Biochemist: An arginine stands just beyond a cluster of glutamates on the mostly helical face of this target, a plasmid stabilization protein from Micrococcales. The binder is a nanobody, and numbering runs sequentially along each chain, with no antibody scheme.

The target sequence: MTARRVVSTRRADEDIVRALEGYLEAEAREAASDLIQALQDARDLLSMHPSLGSARHAAETGILELRSLALRRFPFILFYTDDADAVRIHRVLHSSRDLPAELTGD

The starting nanobody: DVQLQASGGGSVQAGGSLRLSCVASQNILEFYLLGWYRQVPGSQRERVALIAEGLILYAGSVEGRFTISRDNAKNSIYLQMNNLKPEDSAVYYCRAAGRRAYWGQGTQVTVSS

Predicted structure:
């Protein structure tokens, strides 16, 4: 089994920064550091096991091959696809958001 | 209270290099996220690079050409910009974020073809 390259989109990076800034504004610096570690652990997991995430959001969004992975101990869901060139993280969204609206664009 | 002083902008030909500097008025170790943003007239300010402990992010358009770094002893962050292109022309802003976020005043970068 060969480790897959894992990349993130510009929008996924913006989601990550927004999440980190939210913890910093709440003076939760340790939580921000723990979130960075959780994201790295998730990337490592997806690199070895790209089909691990749930496909349950694919039907709701109409986005073929969409998978999701909930971050441990954080209310964030990582949305990705296993593309030919890489595992591509598209969004990192808080579980309380209107996920179908956020995922289908605009 | 926190002031960020950005410098190092200027005019260069395409393919050239510039190094931006940003000096903070207080210890930058108090900020978790440090970064550089840029803005062209009529557009939103966009993130170019960000550095935190355990995380460095670059915009896709600058990856491999730009390097963000920090020097805690000089209370500064830097952006080394290599192989500059005309589309890199913008006003560049440094940003430091902890409980609150602070912006430096911009420094203009102009890249001629």
């Amino acid at each position: 089994m060969t480790a897959r390259r894992v990349v993130s989109t510009r929008r996924a990076d913006e989601d990550i920064v927004r999440a980190l800034e939210g913890y910093l504004e709440a003076e939760a610096r340790e939580a921000a550091s723990d979130l960075i570690q959780a994201l790295q652990d998730a990337r490592d997991l997806l690199s070895m096991h790209p089909s691990l995430g749930s496909a349950r959001h694919a039907a709701e969004t109409g986005i073929l091959e969409l998978r999701s992975l909930a971050l441990r101990r954080f209310p964030f869901i990582l949305f990705y696809t296993d593309d030919a060139d890489a595992v591509r993280i598209h969004r990192v969204l808080h579980s309380s958001r209107d996920l179908p609206a956020e995922l289908t664009g605009d | 209270d926190v002031q960020l002083q950005a410098s190092g902008g200027g005019s260069v030909q395409a393919g050239g290099s510039l190094r931006l500097s940003c000096v903070a008025s207080q210890n930058i170790l108090e900020f978790y996220l440090l970064g550089w943003y840029r803005q062209v007239p009529g557009s939103q300010r966009e993130r170019v690079a960000l550095i935190a402990e355990g995380l460095i992010l670059y915009a896709g358009s600058v990856e491999g050409r730009f390097t963000i770094s920090r020097d805690n002893a000089k209370n500064s962050i830097y952006l080394q910009m290599n192989n500059l292109k005309p589309e890199d022309s913008a006003v560049y802003y440094c940003r430091a974020a902890g409980r609150r976020a602070y912006w430096g005043q911009g420094t203009q970068v102009t890249v001629s073809s």

How does it sit on that face?

Structural biologist: The structures are computed, and the effect of every edit is inferred from a predicted interface rather than measured. The nanobody's CDR1 meets that arginine, target Arg29, and the hydrophobic surface around Leu24. CDR2 lies against target Asp13, Val17 and Ile36, while CDR3 faces Glu21 and Glu27.

Biochemist: Edits are all in the nanobody, and the template is the best design so far. What is the predicted effect of E30W on binding?

Structural biologist: Negative, and strongly so. Glu30 in CDR1 only grazes target Arg29, yet the tryptophan mutant has no reliable docked pose. Such a marginal contact doesn't explain the loss, though a bulky indole may disturb the loop.

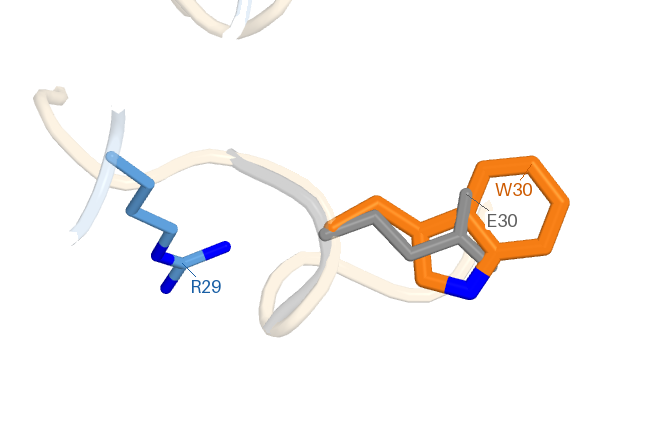
E30W near target Arg29, laid onto the template's pose, with the old side chain gray, the new one orange and target residues blue. These views use one predicted model apiece and draw its polar contacts as dashes; the text counts only contacts that most of the models share.

Biochemist: Does G54D with R95Y retain, exceed or fall short of the template's predicted binding?

Structural biologist: It falls far short, with no dependable pose. Gly54 in CDR2 brushes target Ile36, and Arg95 in CDR3 forms a salt bridge with Glu21. Tyrosine lacks that positive charge, and aspartate brings a charge near a hydrophobic side chain. Either could be responsible.

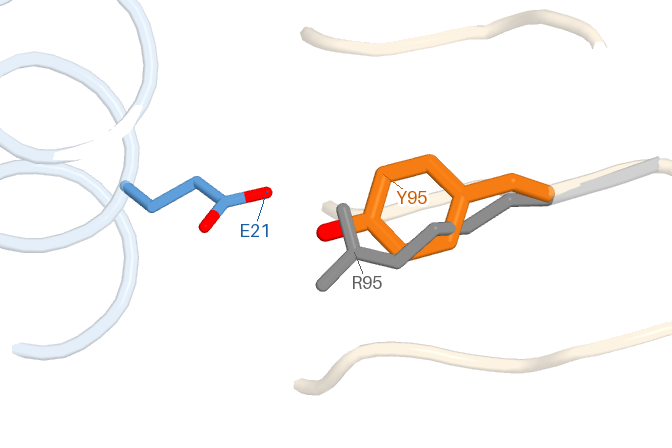
R95Y beside target Glu21, laid onto the template's pose.

Biochemist: After L33R, does predicted binding go down?

Structural biologist: Yes, steeply. Leu33 in CDR1 rests against target Leu20 and Leu24, and with arginine the complex no longer assembles convincingly. Glu21 is nearby, but a long, charged side chain probably fits badly against those leucines.

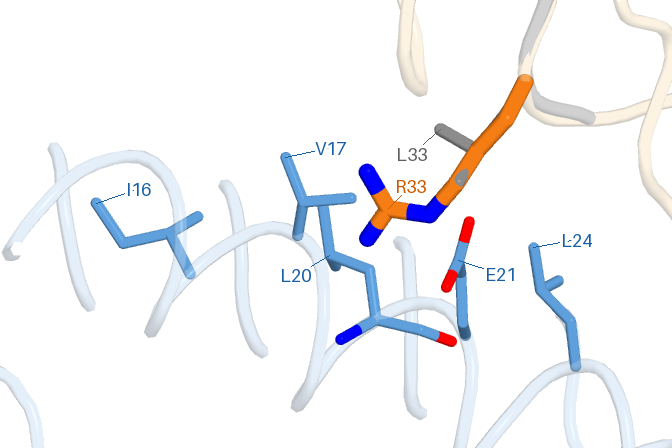
L33R laid onto the template's pose, among target Ile16, Val17, Leu20, Glu21 and Leu24.

Biochemist: Does Y32D undermine what the template already does well?

Structural biologist: Yes, it is predicted to undermine it severely. Tyr32 in CDR1 spreads across target Leu24, Arg29, Ala32, Ser33 and Ile36 and hydrogen-bonds to Ser33. The aspartate mutant finds no credible pose, presumably because a short carboxylate covers little of this patch and is costly to bury there.

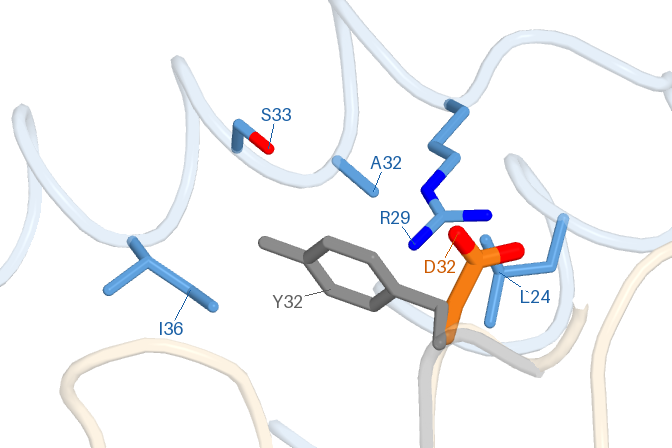
Y32D laid onto the template's pose, facing target Leu24, Arg29, Ala32, Ser33 and Ile36.

Biochemist: What is the expected effect of L29D?

Structural biologist: Sharply negative, and the docking becomes uncertain. Leu29 in CDR1 hydrogen-bonds to target Arg29 through its backbone, which aspartate could also do in principle. The leucine side chain may instead help hold the loop in shape.

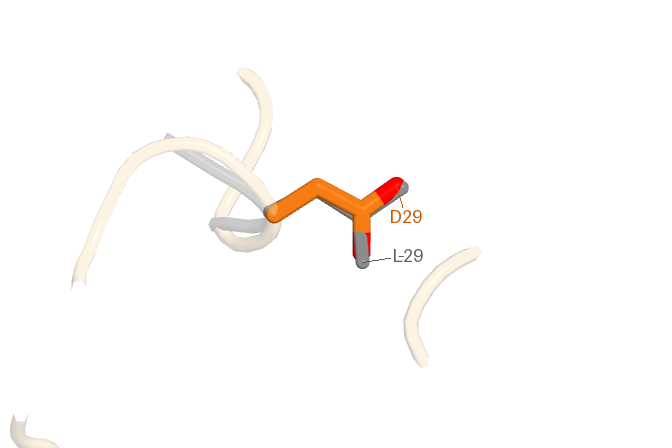
L29D laid onto the template's pose, with no target residue close enough to draw.

Biochemist: Does A97I match the template, exceed it or fall short?

Structural biologist: Its predicted binding falls far short. Ala97 in CDR3 just reaches target Leu24, so a larger hydrophobe might seem a natural fit, but the mutant has no trustworthy pose. A beta-branched side chain may be awkward here, and it offers nothing to the charge on nearby Glu21.

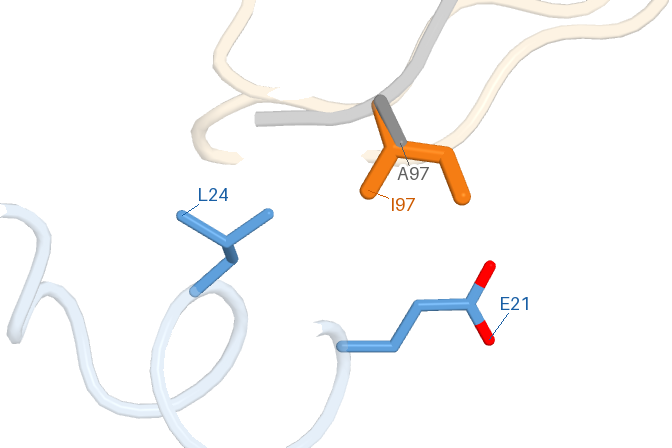
A97I near target Glu21 and Leu24, laid onto the template's pose.

Biochemist: With E30K and Y32I together, does modelled binding drop?

Structural biologist: No, it rises, and this mutant becomes the template. Lys30 makes a backbone hydrogen bond to target Arg29, which Glu30 only skimmed. Ile32 keeps Leu24 and Arg29 but gives up the tyrosine's contacts with Ala32, Ser33 and Ile36.

CDR2 adjusts as well. Its Ala52 now meets target Ile36 and its Glu53 hydrogen-bonds to Ser33, while Leu50 leaves Val17 and Leu55 leaves Ile36. Swapping a negative charge for a positive one may suit this acidic face, but neither edit can be credited alone.

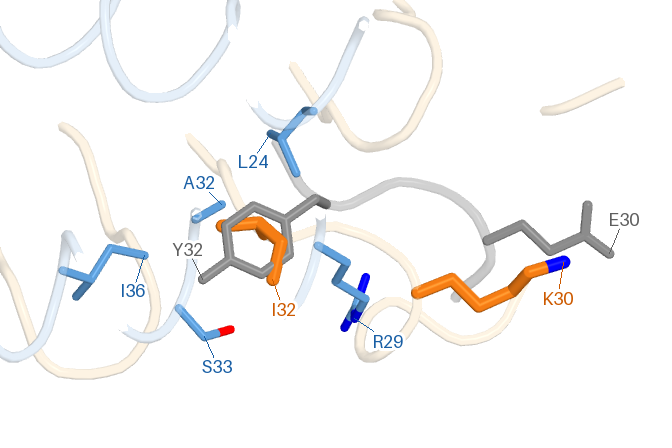
Y32I and E30K with target Leu24, Arg29, Ala32, Ser33 and Ile36.

Biochemist: Does K30E with L57S undermine the new template?

Structural biologist: Yes, badly, in the prediction. The template's Lys30 bonds to target Arg29 through its backbone, and Leu57 in CDR2 leans on Asp13. Restoring the glutamate while shrinking the leucine to serine leaves no settled pose. The cause could be the charge reversal, the reduced packing or both.

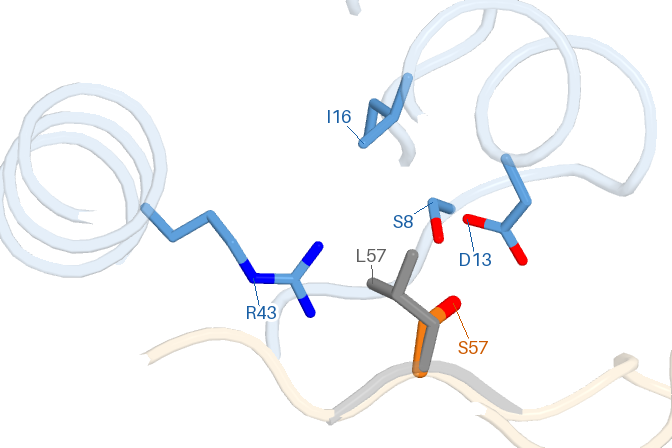
L57S laid onto the template's pose, near target Ser8, Asp13, Ile16 and Arg43.

Biochemist: What does F31R do to predicted binding?

Structural biologist: Neutral, so the template stays. Phenylalanine and arginine at this CDR1 position both make only glancing contact with target Arg29, which probably explains the tolerance. The backbone hydrogen bond from nanobody Leu29 to Arg29 disappears at no evident cost.

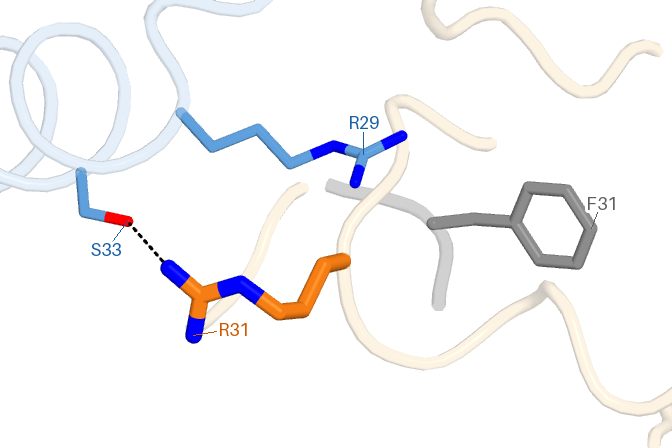
F31R beside target Arg29 and Ser33.

Biochemist: On this template, does L29D retain, exceed or fall short of the computed binding?

Structural biologist: It falls short, though a pose survives here. Asp29 has no lasting contact with the target, so the backbone bond to Arg29 goes, as does one from nanobody Gly54 to target Gln40. F31R loses that same Arg29 bond harmlessly, which suggests the leucine has a wider role in supporting the loop.

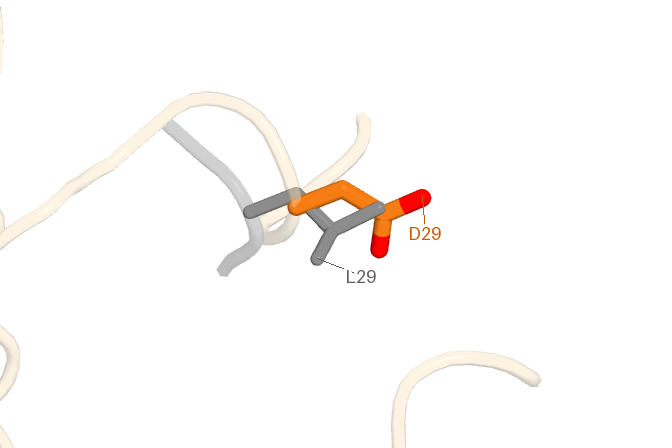
L29D, with no target residue near enough to be shown.

Biochemist: After L55V and R95Y, is binding expected to go down?

Structural biologist: Yes, a long way, and no convincing complex emerges. In this template Leu55 of CDR2 lies against target Gln40, and valine has less reach. Tyrosine again removes the salt bridge from Arg95 to Glu21. Both mutants carrying R95Y fare very poorly, which casts suspicion on it, but each has another edit too.

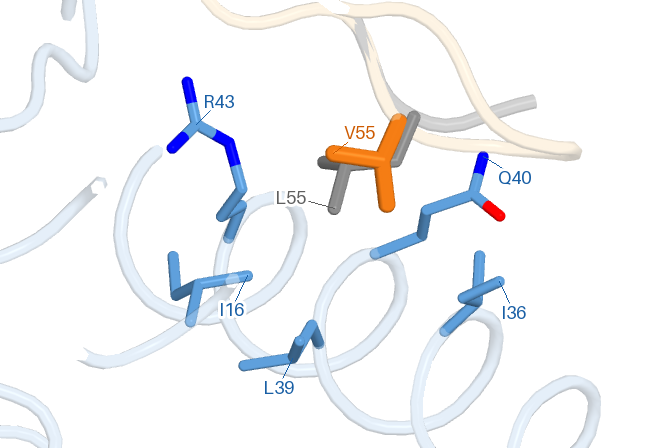
L55V laid onto the template's pose, near target Ile16, Ile36, Leu39, Gln40 and Arg43.

Biochemist: Does Y58F with G98D undermine the template?

Structural biologist: No, it keeps pace in the prediction, and neither edit is carried forward. Position 58 in CDR2 skims target Asp13 with or without the hydroxyl, and position 98 in CDR3 skims Leu24 as either glycine or aspartate. Both seem too peripheral for these changes to register.

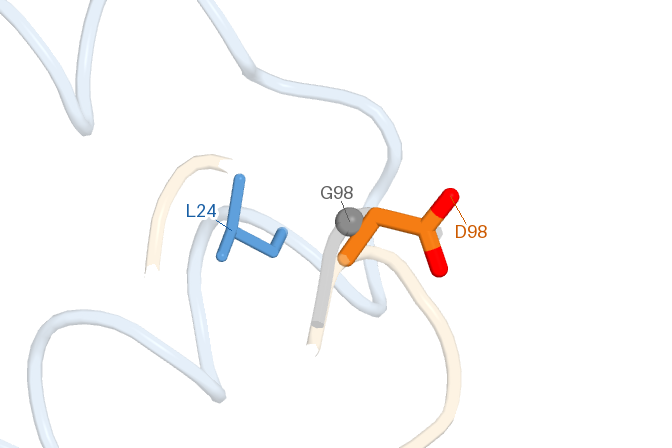
G98D near target Leu24.

Biochemist: What is the predicted effect of A97R?

Structural biologist: Positive, and it joins the template. Where alanine hardly reaches target Leu24, Arg97 lies along Glu21 and forms salt bridges with Glu21 and Glu25. Given the poor result with isoleucine on the starting design, the gain probably comes from a flexible side chain delivering positive charge to the glutamates, rather than from bulk alone.

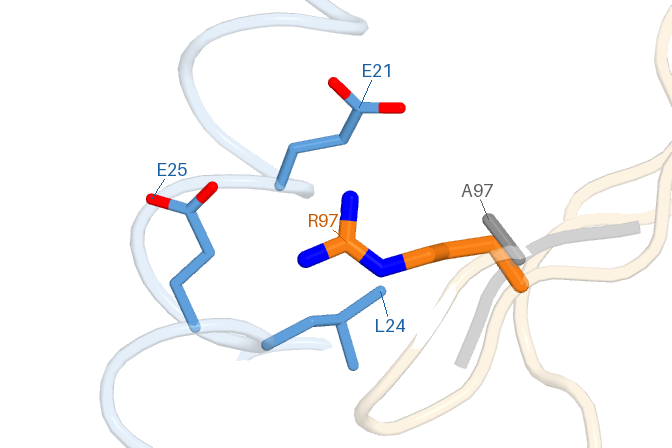
A97R with target Glu21, Leu24 and Glu25.

Biochemist: Does I32F with G54T retain, exceed or fall short of that predicted binding?

Structural biologist: It exceeds it, and both edits enter the template. Phe32 keeps the isoleucine's contacts with target Leu24 and Arg29 and extends over Ala32, Ser33 and Ile36, much as the original tyrosine does. Thr54 only brushes Ile36 and lacks the glycine's backbone bond to Gln40.

Elsewhere, nanobody Phe31 gains a backbone hydrogen bond to target Arg29, Leu55 replaces Ala52 and Glu53 against Ile36, and framework Arg47 leaves Val17. The ring's broader coverage is a plausible explanation, although the edits arrive together.

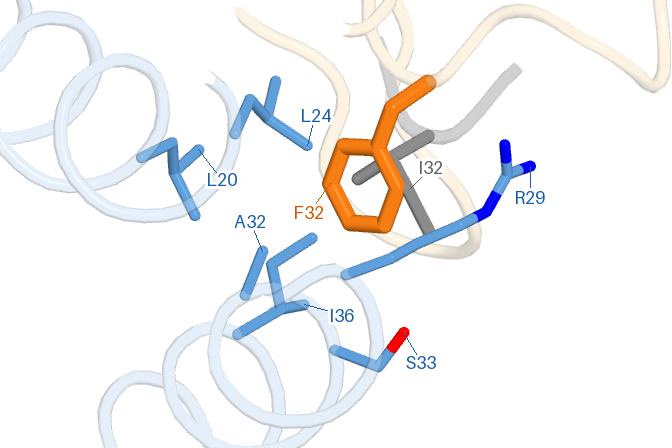
I32F against target Leu20, Leu24, Arg29, Ala32, Ser33 and Ile36.

Biochemist: With F32I and L57I, does computed binding decline?

Structural biologist: Yes, it declines. Ile32 retreats to target Leu24 and Arg29, while Ile57 rests on Asp13 just as leucine does. The nanobody loses the Phe31 bond to Arg29 and the Leu55 contact with Ile36, though Leu33 picks up Leu20 and Glu53 picks up Ile36. The contacts point toward the missing ring, without clearing L57I.

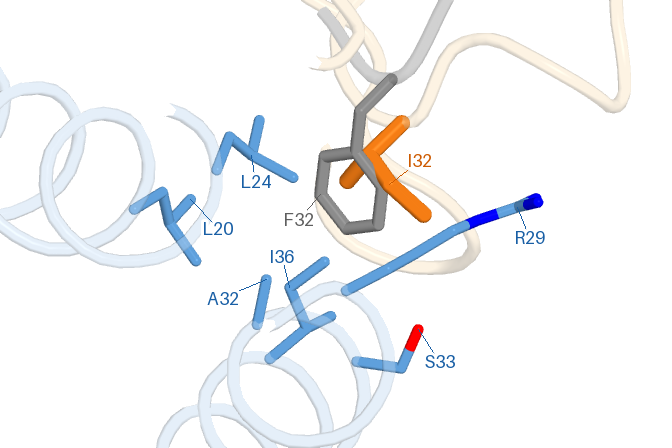
F32I facing target Leu20, Leu24, Arg29, Ala32, Ser33 and Ile36.

Biochemist: Does F32I with R97G undermine the template's strengths?

Structural biologist: Yes, predicted binding is weaker. Ile32 again covers less of the patch, and Gly97 has no side chain to reach target Glu21 and Glu25. Nanobody Phe31 lets go of Arg29, Leu55 of Ile36 and Leu33 of Glu21. New contacts from Leu33 to target Leu20, and from Ala52 and Glu53 to Ile36, apparently don't compensate. The loss can't be apportioned between the edits.

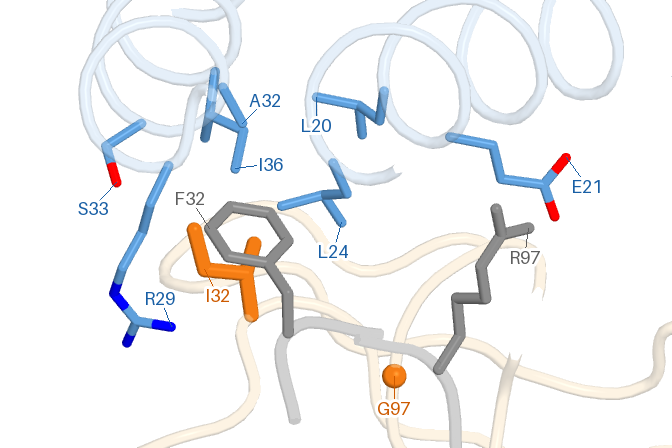
F32I and R97G with target Leu20, Glu21, Leu24, Arg29, Ala32, Ser33 and Ile36.

Biochemist: How does L33A affect modelled binding?

Structural biologist: Neutral, leaving the template unchanged. Alanine gives up the leucine's packing on target Glu21 and Leu24, and the backbone bond from nanobody Leu29 to Arg29 also goes. That packing seems dispensable here, so the earlier trouble with L33R more likely reflects what arginine introduces, although the templates differ.

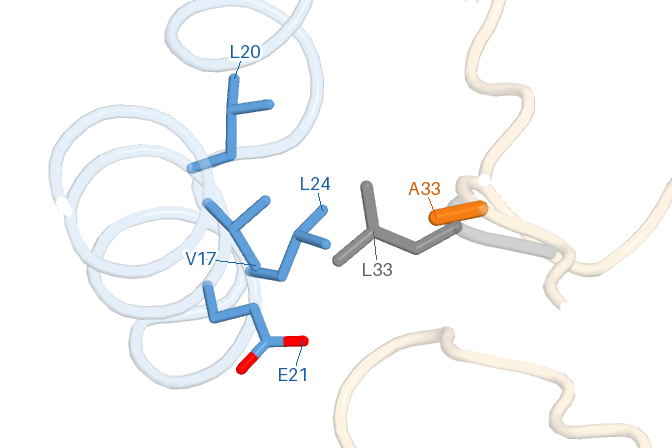
L33A near target Val17, Leu20, Glu21 and Leu24.

Biochemist: Does L50E retain, exceed or fall short of the template's expected binding?

Structural biologist: It retains it, and the edit isn't adopted. Leu50 in CDR2 by now scarcely reaches target Val17, and glutamate makes no persistent contact, while framework Arg47 returns to Val17. The position is probably far enough from the target to tolerate a charge.

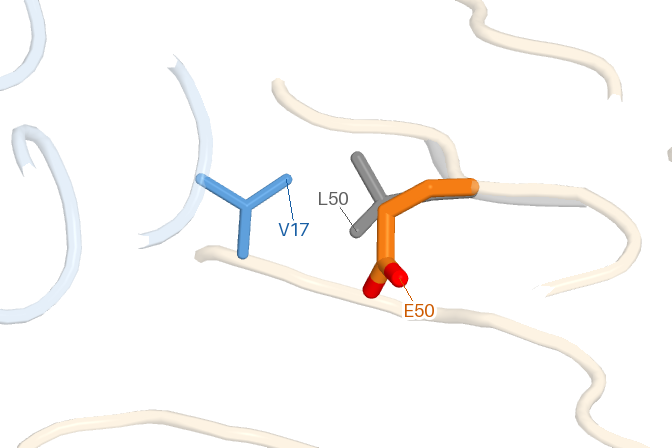
L50E near target Val17.

Biochemist: Which design comes out best overall?

Structural biologist: The one carrying E30K, Y32F, G54T and A97R relative to the start. Its predicted binding is far better than the starting nanobody's, and its interface is modelled with confidence.

Its sequence: DVQLQASGGGSVQAGGSLRLSCVASQNILKFFLLGWYRQVPGSQRERVALIAETLILYAGSVEGRFTISRDNAKNSIYLQMNNLKPEDSAVYYCRARGRRAYWGQGTQVTVSS

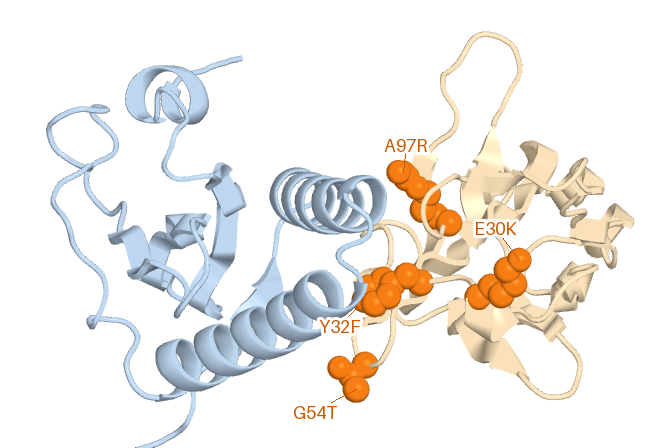
The whole final complex, with the target pale blue, the nanobody pale orange and side chains that differ from the start as orange spheres.

Biochemist: What does this target want from a binder?

Structural biologist: The predictions favor hydrophobic coverage next to positive charge. At nanobody position 32, they lean toward an aromatic ring spanning target Leu24, Arg29, Ala32, Ser33 and Ile36. In CDR3, they favor arginines facing the glutamates: Arg95 to Glu21, Arg97 to Glu21 and Glu25, and Arg99 to Glu27. Of these, only Arg97 is supported by an isolated edit.

The CDR1 backbone at positions 29 to 31 holds target Arg29, with leucine preferred at 29 and lysine at 30 in the best design. In CDR2, Glu53 bonds to target Ser33, Leu55 meets Ile36 and Leu57 meets Asp13, though their separate contributions are unresolved. Positions 31, 50, 58 and 98 tolerate the substitutions tried, and 33 accepts alanine.

The predictions argue against aspartate at nanobody positions 29 or 32, tryptophan at 30, arginine at 33 and isoleucine at 97. More tentatively, they also discourage giving up Arg95 or shortening Leu55 and Leu57.